Q: The target is a phage tail protein from Gammaproteobacteria, possibly a single domain of it: MSLKSALLKPDMHVEKRTLFGAEVNLIRLTVGQLDHYDREVRAATEAGDFGRVSVAGANLILSAICDENGKPLKTADLPTAKQLIDAHSNAAFLTAMKTLQQYCYGTVEDAKKN

The starting design is a 73-residue minibinder: SLSEKRQRALLVLMRRLNPRQSFIVFTLFVFYVQQKQLSGDEVEELAEQVAEIFEGSENDKEARVRVMELLED

In silico complex, binder last:
Amino acid sequence: MSLKSALLKPDMHVEKRTLFGAEVNLIRLTVGQLDHYDREVRAATEAGDFGRVSVAGANLILSAICDENGKPLKTADLPTAKQLIDAHSNAAFLTAMKTLQQYCYGTVEDAKKN
Amino acid sequence: SLSEKRQRALLVLMRRLNPRQSFIVFTLFVFYVQQKQLSGDEVEELAEQVAEIFEGSENDKEARVRVMELLED
């Protein structure tokens, strides 16, 4: 493995969580994914477009879902952000976002304690 | 309108939080406001409470725990 390839190898740590009543595999989000999310939310808020804020949140959740080996799922195996928004309550999204936030910020410590 | 009060509340948060502090807080805020059907005044007060938690906490991890407790059912 080249040094370039080694430096680009992502953390493939995968944990199972329940999102929207389904068991999914979550991989840690990259800095690039979090940056994209932040810019989308800021742009949507500046435009007063809160449907777009909701879509940004749904897309962030979807981007964290992976197969058991931490690899991306096929597009056909995931709903779109719009399909998720149309299918689930605000309470379900609130729970999903909290689960994602806890995994992203506290998962190493939580994993050691579990 | 509720939409305008929600935008104003998020703009307050955007000005008082840096991107590391804000991580998904904006989307949590939006879903919570809709879930609880908060009035415009309640929305603005909630945004102030969230901002004050980040400003008054020793670190961002503590602030996030307190915000998630604030935004519970």

Where do they meet?

A: On a mostly helical surface. Binder helix 1 lies against target Thr45, Glu46 and Phe50. Helix 2 crosses target Tyr37, Phe93, Leu94, Met97 and Gln101, and helix 4 reaches Gln101 and Tyr105. All structures and binding outcomes here are computed, not measured. Each step mutates the parent, meaning the best design so far.

Q: Are Leu10Asn and Met68Thr together enhancing, neutral or detrimental for affinity?

A: Enhancing, as predicted, and both carry forward. In helix 1, Leu10 packs against target Thr45 and Phe50; Asn10 gives up Phe50 but hydrogen-bonds to Thr45, a suitable partner for an amide. In helix 4, binder position 68 trades target Gln101 for Val108. This step cannot divide the credit.

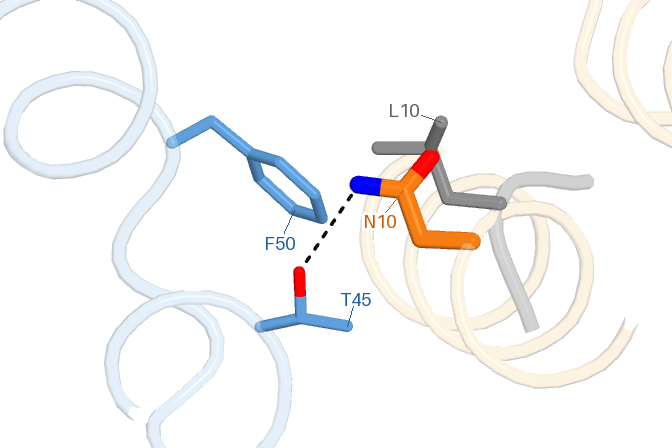
Leu10Asn beside target Thr45 and Phe50, with the old side chain gray, the new one orange and target residues blue. Throughout, dashed lines are the polar contacts of just the one model drawn; a bond that most other predictions lack is treated as absent in the text.

Q: Would a variant with Ile24Phe, Phe26Met, Thr27Pro and Gln34Ala bind better or worse than the parent?

A: Better, by prediction, and it becomes the parent. All four sit in helix 2. Phe24 packs against target Gln101, where Ile24 met Tyr105, and Met26 only grazes target Tyr37 and Val41, which Phe26 covered. Pro27 loses threonine's hydrogen bonds but still rests on target Tyr37 and Met97. Ala34 replaces a hydrogen bond to target Asn90 with simple contact. Nonpolar packing may matter more here than those bonds, though no mutation is isolated.

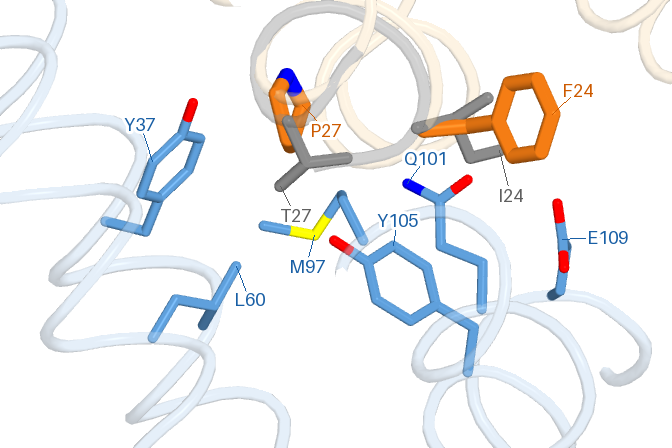
Thr27Pro and Ile24Phe with target Tyr37, Met97, Gln101 and Tyr105.

Q: Would Arg6Asn make a stronger or weaker binder?

A: Much weaker, as modelled, so Arg6 stays. Both residues touch target Phe50 from helix 1, while binder Phe31 loses target Ser54. Arginine's long, positively charged side chain may suit the aromatic face better than a short amide does.

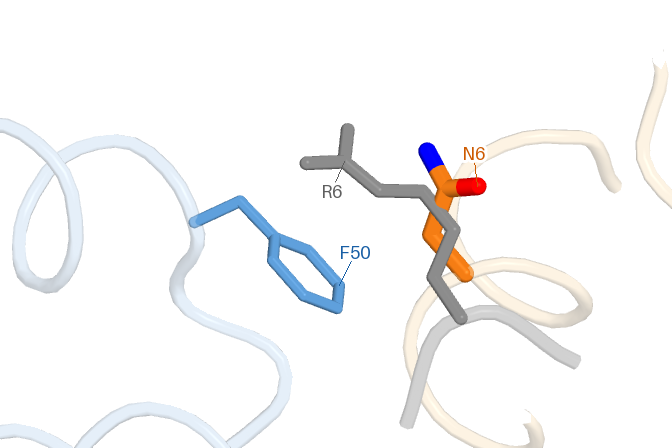
Arg6Asn next to target Phe50.

Q: In which direction does Asn10Leu push binding?

A: Downward, in the prediction, so Asn10 stays. Leucine regains target Phe50 but cannot hydrogen-bond to Thr45. This lone reversal suggests that the bond is worth more than the extra hydrophobic contact.

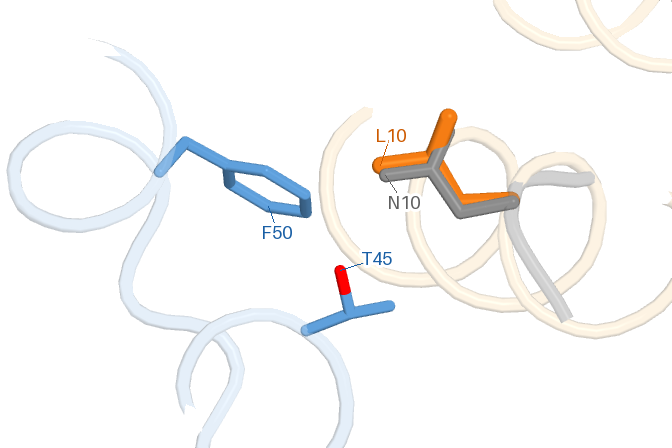
Asn10Leu beside target Thr45 and Phe50.

Q: Is Arg6Ala with Asn10Ser predicted to improve on the parent?

A: No, it is a large step backward. Ala6 no longer reaches target Phe50, and Ser10 only brushes Thr45 and Phe50, without the hydrogen bond. Binder Gln7 also loses its bonds to the backbone of target Thr45 and Glu46. Shortening both side chains probably loosens helix 1.

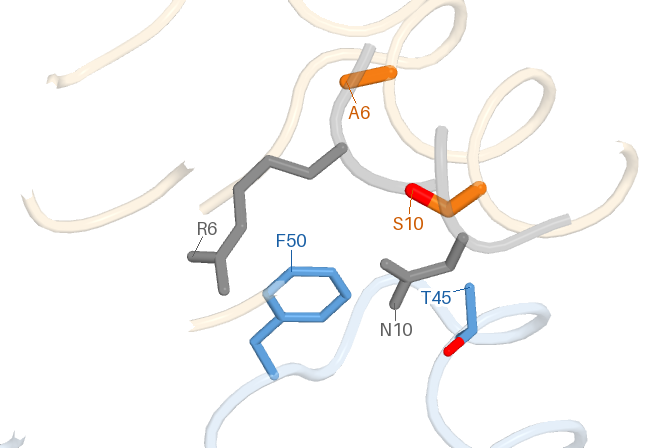
Asn10Ser and Arg6Ala with target Thr45 and Phe50.

Q: What would you expect Arg6Leu, Gln7Phe, Asn18Ala and Phe31Ser to do to binding?

A: Probably weaken it greatly, and no reliable placement emerges. In the parent, Arg6 meets target Phe50, Gln7 bonds to the target backbone, and Phe31 lies against target Ser54, Gly57, Phe93 and Leu94. The binder's loop residue Asn18 has no lasting contact. Three contacting side chains change at once, so the cause is unresolved.

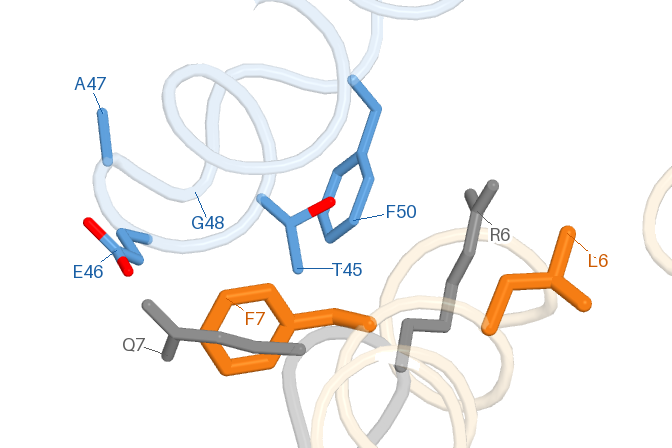
Gln7Phe and Arg6Leu near target Thr45, Glu46 and Phe50.

Q: How would you classify Gln35Thr?

A: Strongly detrimental in the prediction, with the pose left uncertain. Gln35, in helix 2, rests against target Asn90 and Ala91. Threonine is shorter and branches near the backbone, so it may lack the reach or suit the helix less well.

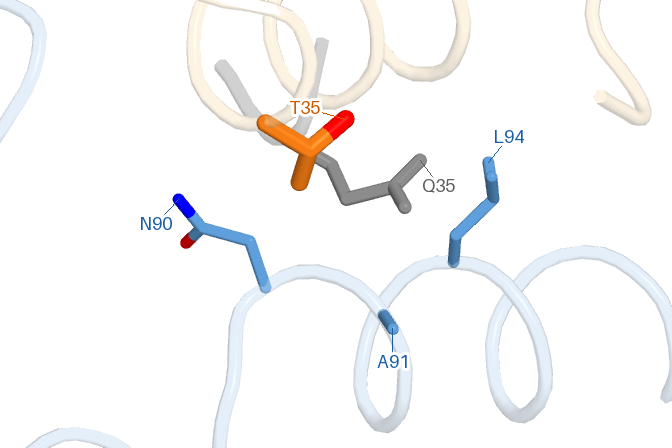
Gln35Thr by target Asn90, Ala91 and Leu94.

Q: Would Leu11Asp with Arg64Lys bind better or worse?

A: Far worse, as computed, and without a trustworthy pose. Leu11 in helix 1 packs against target Thr45, whereas Arg64 in helix 4 only skims target Glu109. Putting a negative charge near target Glu46 is a plausible cost, but the two mutations are not separated.

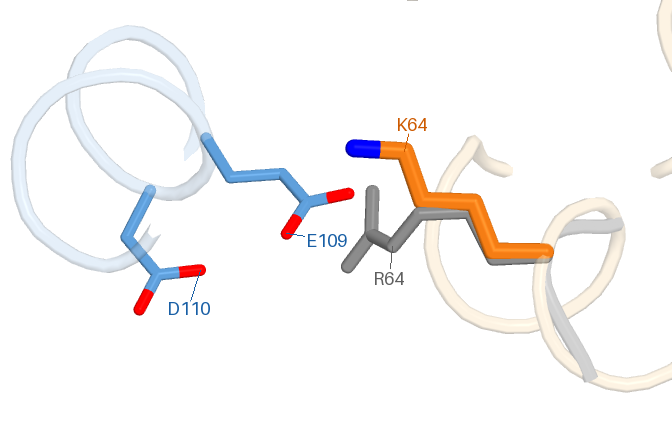
Arg64Lys, laid onto the parent's pose, near target Glu109 and Asp110.

Q: Would you call Leu71Met stronger or weaker?

A: Neither; predicted binding is comparable, and Leu71 stays. This binder loop residue hydrogen-bonds to target Lys98 through its backbone, which methionine does equally well.

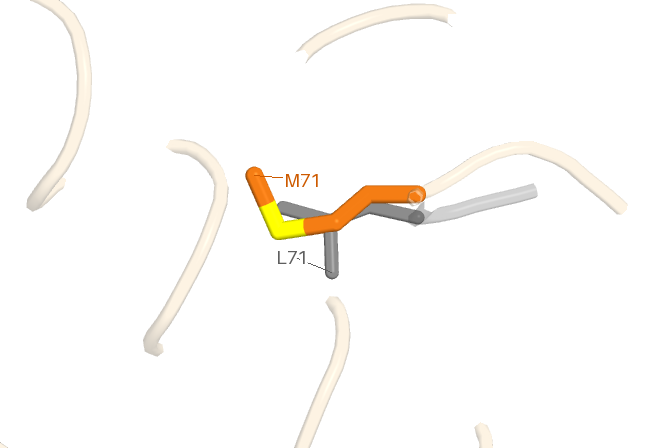
Leu71Met, with no target residue close enough to be drawn.

Q: Which way do Phe24Tyr and Arg64Met push binding?

A: Sharply downward, as modelled. Tyr24 keeps the backbone bond to target Gln101, but its packing moves from that residue to Tyr105 and Val108. Met64 grazes target Gln101 instead of Glu109. The added hydroxyl or the lost charge could matter, but the contacts do not explain so large a drop.

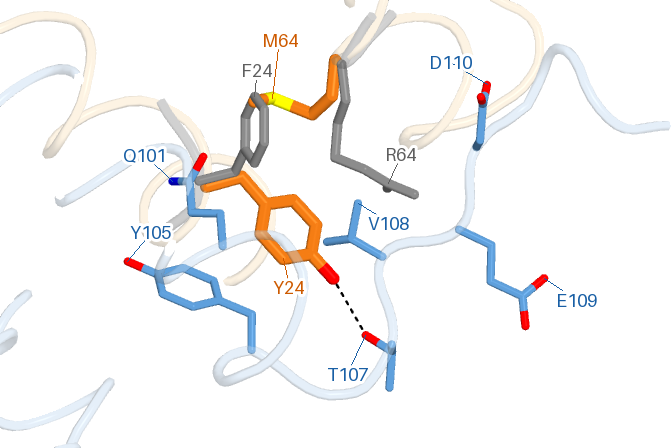
Phe24Tyr and Arg64Met with target Gln101, Tyr105, Val108 and Glu109.

Q: Is Arg6Trp predicted to be an improvement?

A: No, a major setback, with no dependable binding position. An aromatic ring might seem a natural partner for target Phe50, but tryptophan is rigid and uncharged. As with asparagine, the inference is that arginine's flexible reach or charge is missed.

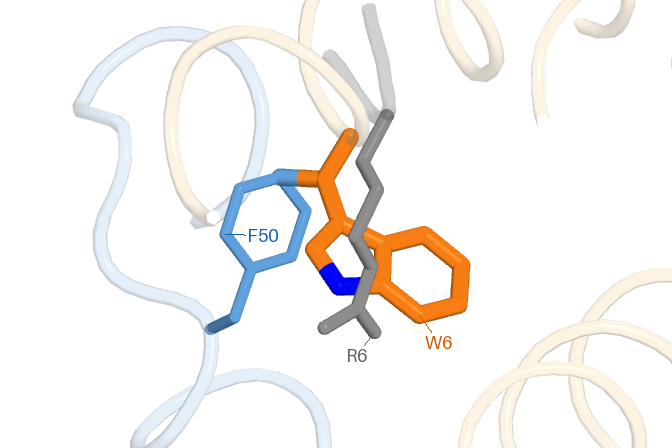
Arg6Trp next to target Phe50.

Q: What should Ala34Val do to binding, if anything?

A: Probably nothing, so Ala34 stays. Either residue touches target Asn90. Neighbouring binder Gln35 trades its contact with Asn90 for a hydrogen bond to the backbone of target Ala91. The extra bulk appears tolerated but unrewarded.

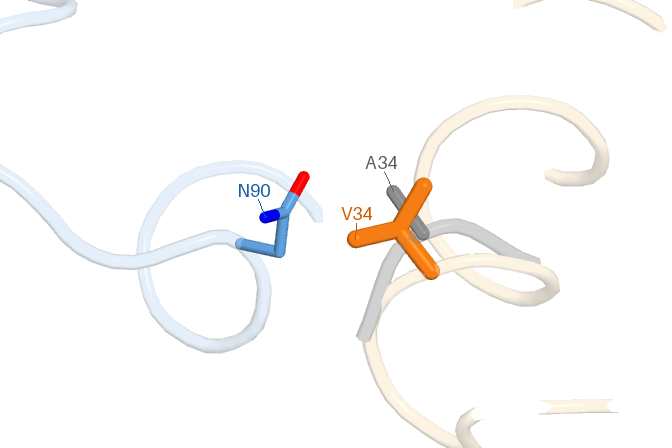
Ala34Val against target Asn90.

Q: Are Gln7His, Phe24Lys, Met26Tyr and Asn59Glu enhancing, neutral or detrimental?

A: Highly detrimental by prediction, and the docking is doubtful. They replace the amide that bonds to the backbone of target Thr45 and Glu46, and put a charge where Phe24 meets target Gln101. In the parent, Met26 makes little contact and the loop's Asn59 none that persists. No single mutation can be blamed.

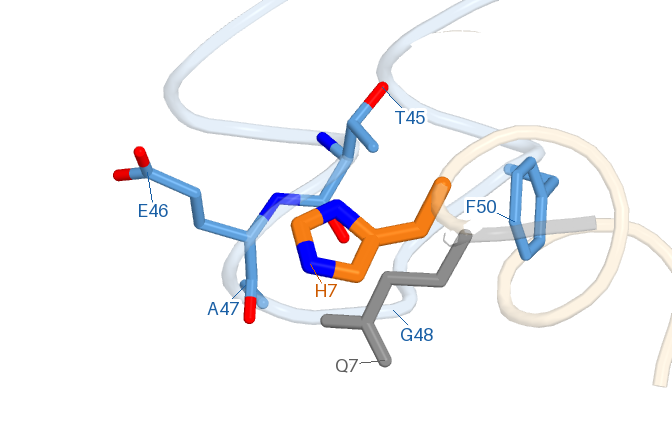
Gln7His, laid onto the parent's pose, near target Thr45, Glu46 and Phe50.

Q: Would Gln7Ile with Met26Phe bind better or worse?

A: Much worse, as predicted. Ile7 packs against target Gly48 and Phe50, but its side chain cannot hydrogen-bond to the backbone of Thr45 and Glu46. Binder Leu11 also loses target Thr45. Phe26 regains packing on target Tyr37 and Val41, so the loosened helix 1 seems the likelier cost.

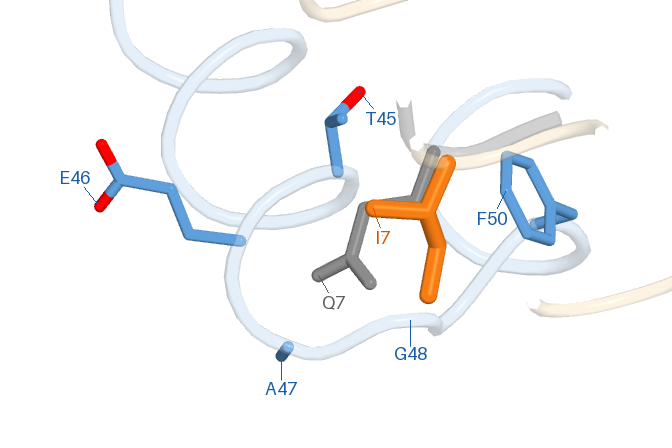
Gln7Ile by target Thr45, Glu46, Gly48 and Phe50.

Q: Would Phe23Thr make a stronger or weaker binder?

A: Stronger, as modelled, and it becomes the parent. In helix 2, Thr23 keeps phenylalanine's contacts with target Leu34 and Asp38 and its backbone bond to Tyr105, dropping only Asp35. Binder Met26 now settles against target Tyr37. A small polar residue may suit this acidic neighbourhood better than a bulky ring.

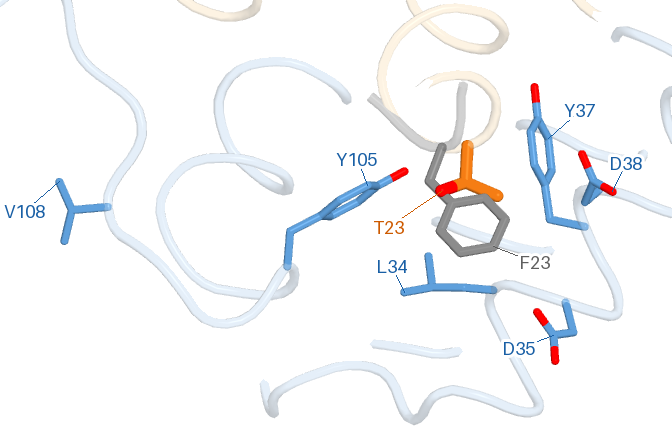
Phe23Thr among target Leu34, Asp35, Asp38 and Tyr105.

Q: In which direction do Gln35His and Glu72Asp push binding?

A: Far downward in the prediction, with no convincing pose. In the parent, Gln35 meets target Asn90 and Ala91, while Glu72, near the binder's end, hardly reaches target Lys98. Given the threonine result, losing glutamine is the likelier cause, though it is not isolated here.

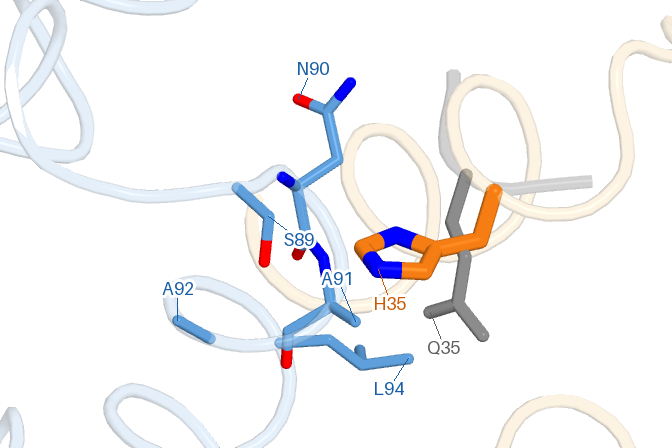
Gln35His, laid onto the parent's pose, by target Asn90, Ala91 and Leu94.

Q: Are Gln7Trp, Leu11Ile, Phe24Met and Phe31Leu together predicted to beat the parent?

A: No, they fall far behind, and the binder shifts. Trp7 touches target Thr45 and Phe50 without glutamine's hydrogen bonds, while Ile11 keeps Thr45. Met24 retains the backbone bond to target Gln101 but loses its packing there and on Tyr105. Leu31 holds only target Leu94, giving up Ser54, Gly57 and Phe93. The damage may be shared between both helices.

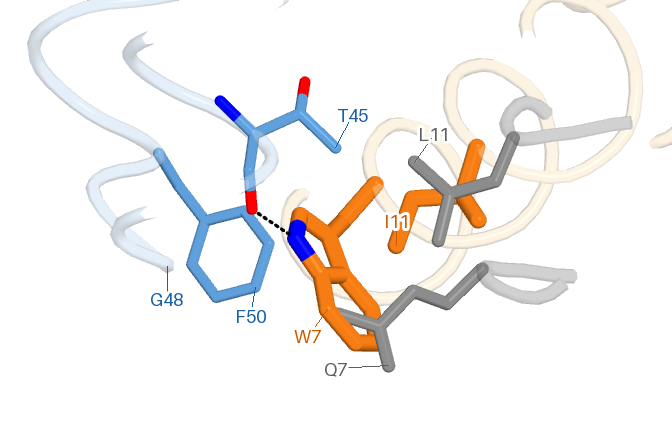
Gln7Trp and Leu11Ile near target Thr45, Gly48 and Phe50, with the old binder laid onto the new pose.

Q: Which design is best overall?

A: The one carrying Leu10Asn, Phe23Thr, Ile24Phe, Phe26Met, Thr27Pro, Gln34Ala and Met68Thr. It is predicted to bind far better than the start, with a confidently modelled interface: SLSEKRQRANLVLMRRLNPRQSTFVMPLFVFYVAQKQLSGDEVEELAEQVAEIFEGSENDKEARVRVTELLED

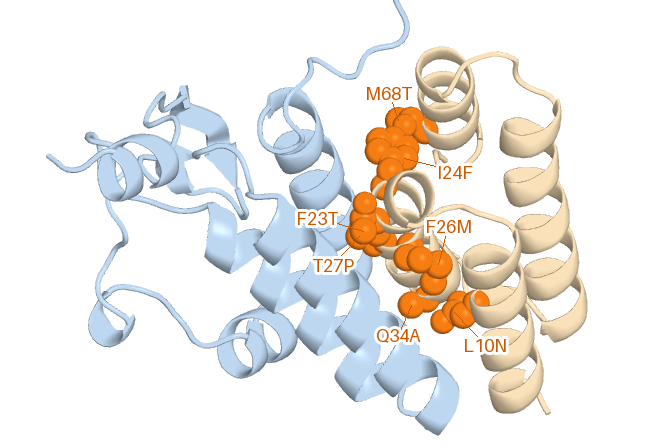
The whole final complex, target pale blue and binder pale orange, with side chains that differ from the start as orange spheres.

Q: What does this target want from a binder?

A: In helix 1, the predictions favor Arg6 against target Phe50 and Asn10 hydrogen-bonded to target Thr45. They also favor keeping Gln7 for the backbone of target Thr45 and Glu46, although it only ever changes alongside other mutations.

In helix 2, they favor small, polar Thr23 near target Asp38 and flexible Gln35 at target Asn90 and Ala91. Between these, binder Phe24, Pro27, Leu28 and Phe31 cover target Tyr37, Phe93, Leu94, Met97 and Gln101, though their individual worth is untested. Binder position 34 accepts alanine or valine, and 71 leucine or methionine.

The predictions argue against replacing binder Arg6 or Gln35, trading helix 1's hydrogen bonds for hydrophobic bulk, or putting a large ring at binder position 23. More tentatively, avoid shrinking Phe31 or adding charge at binder positions 11 and 24.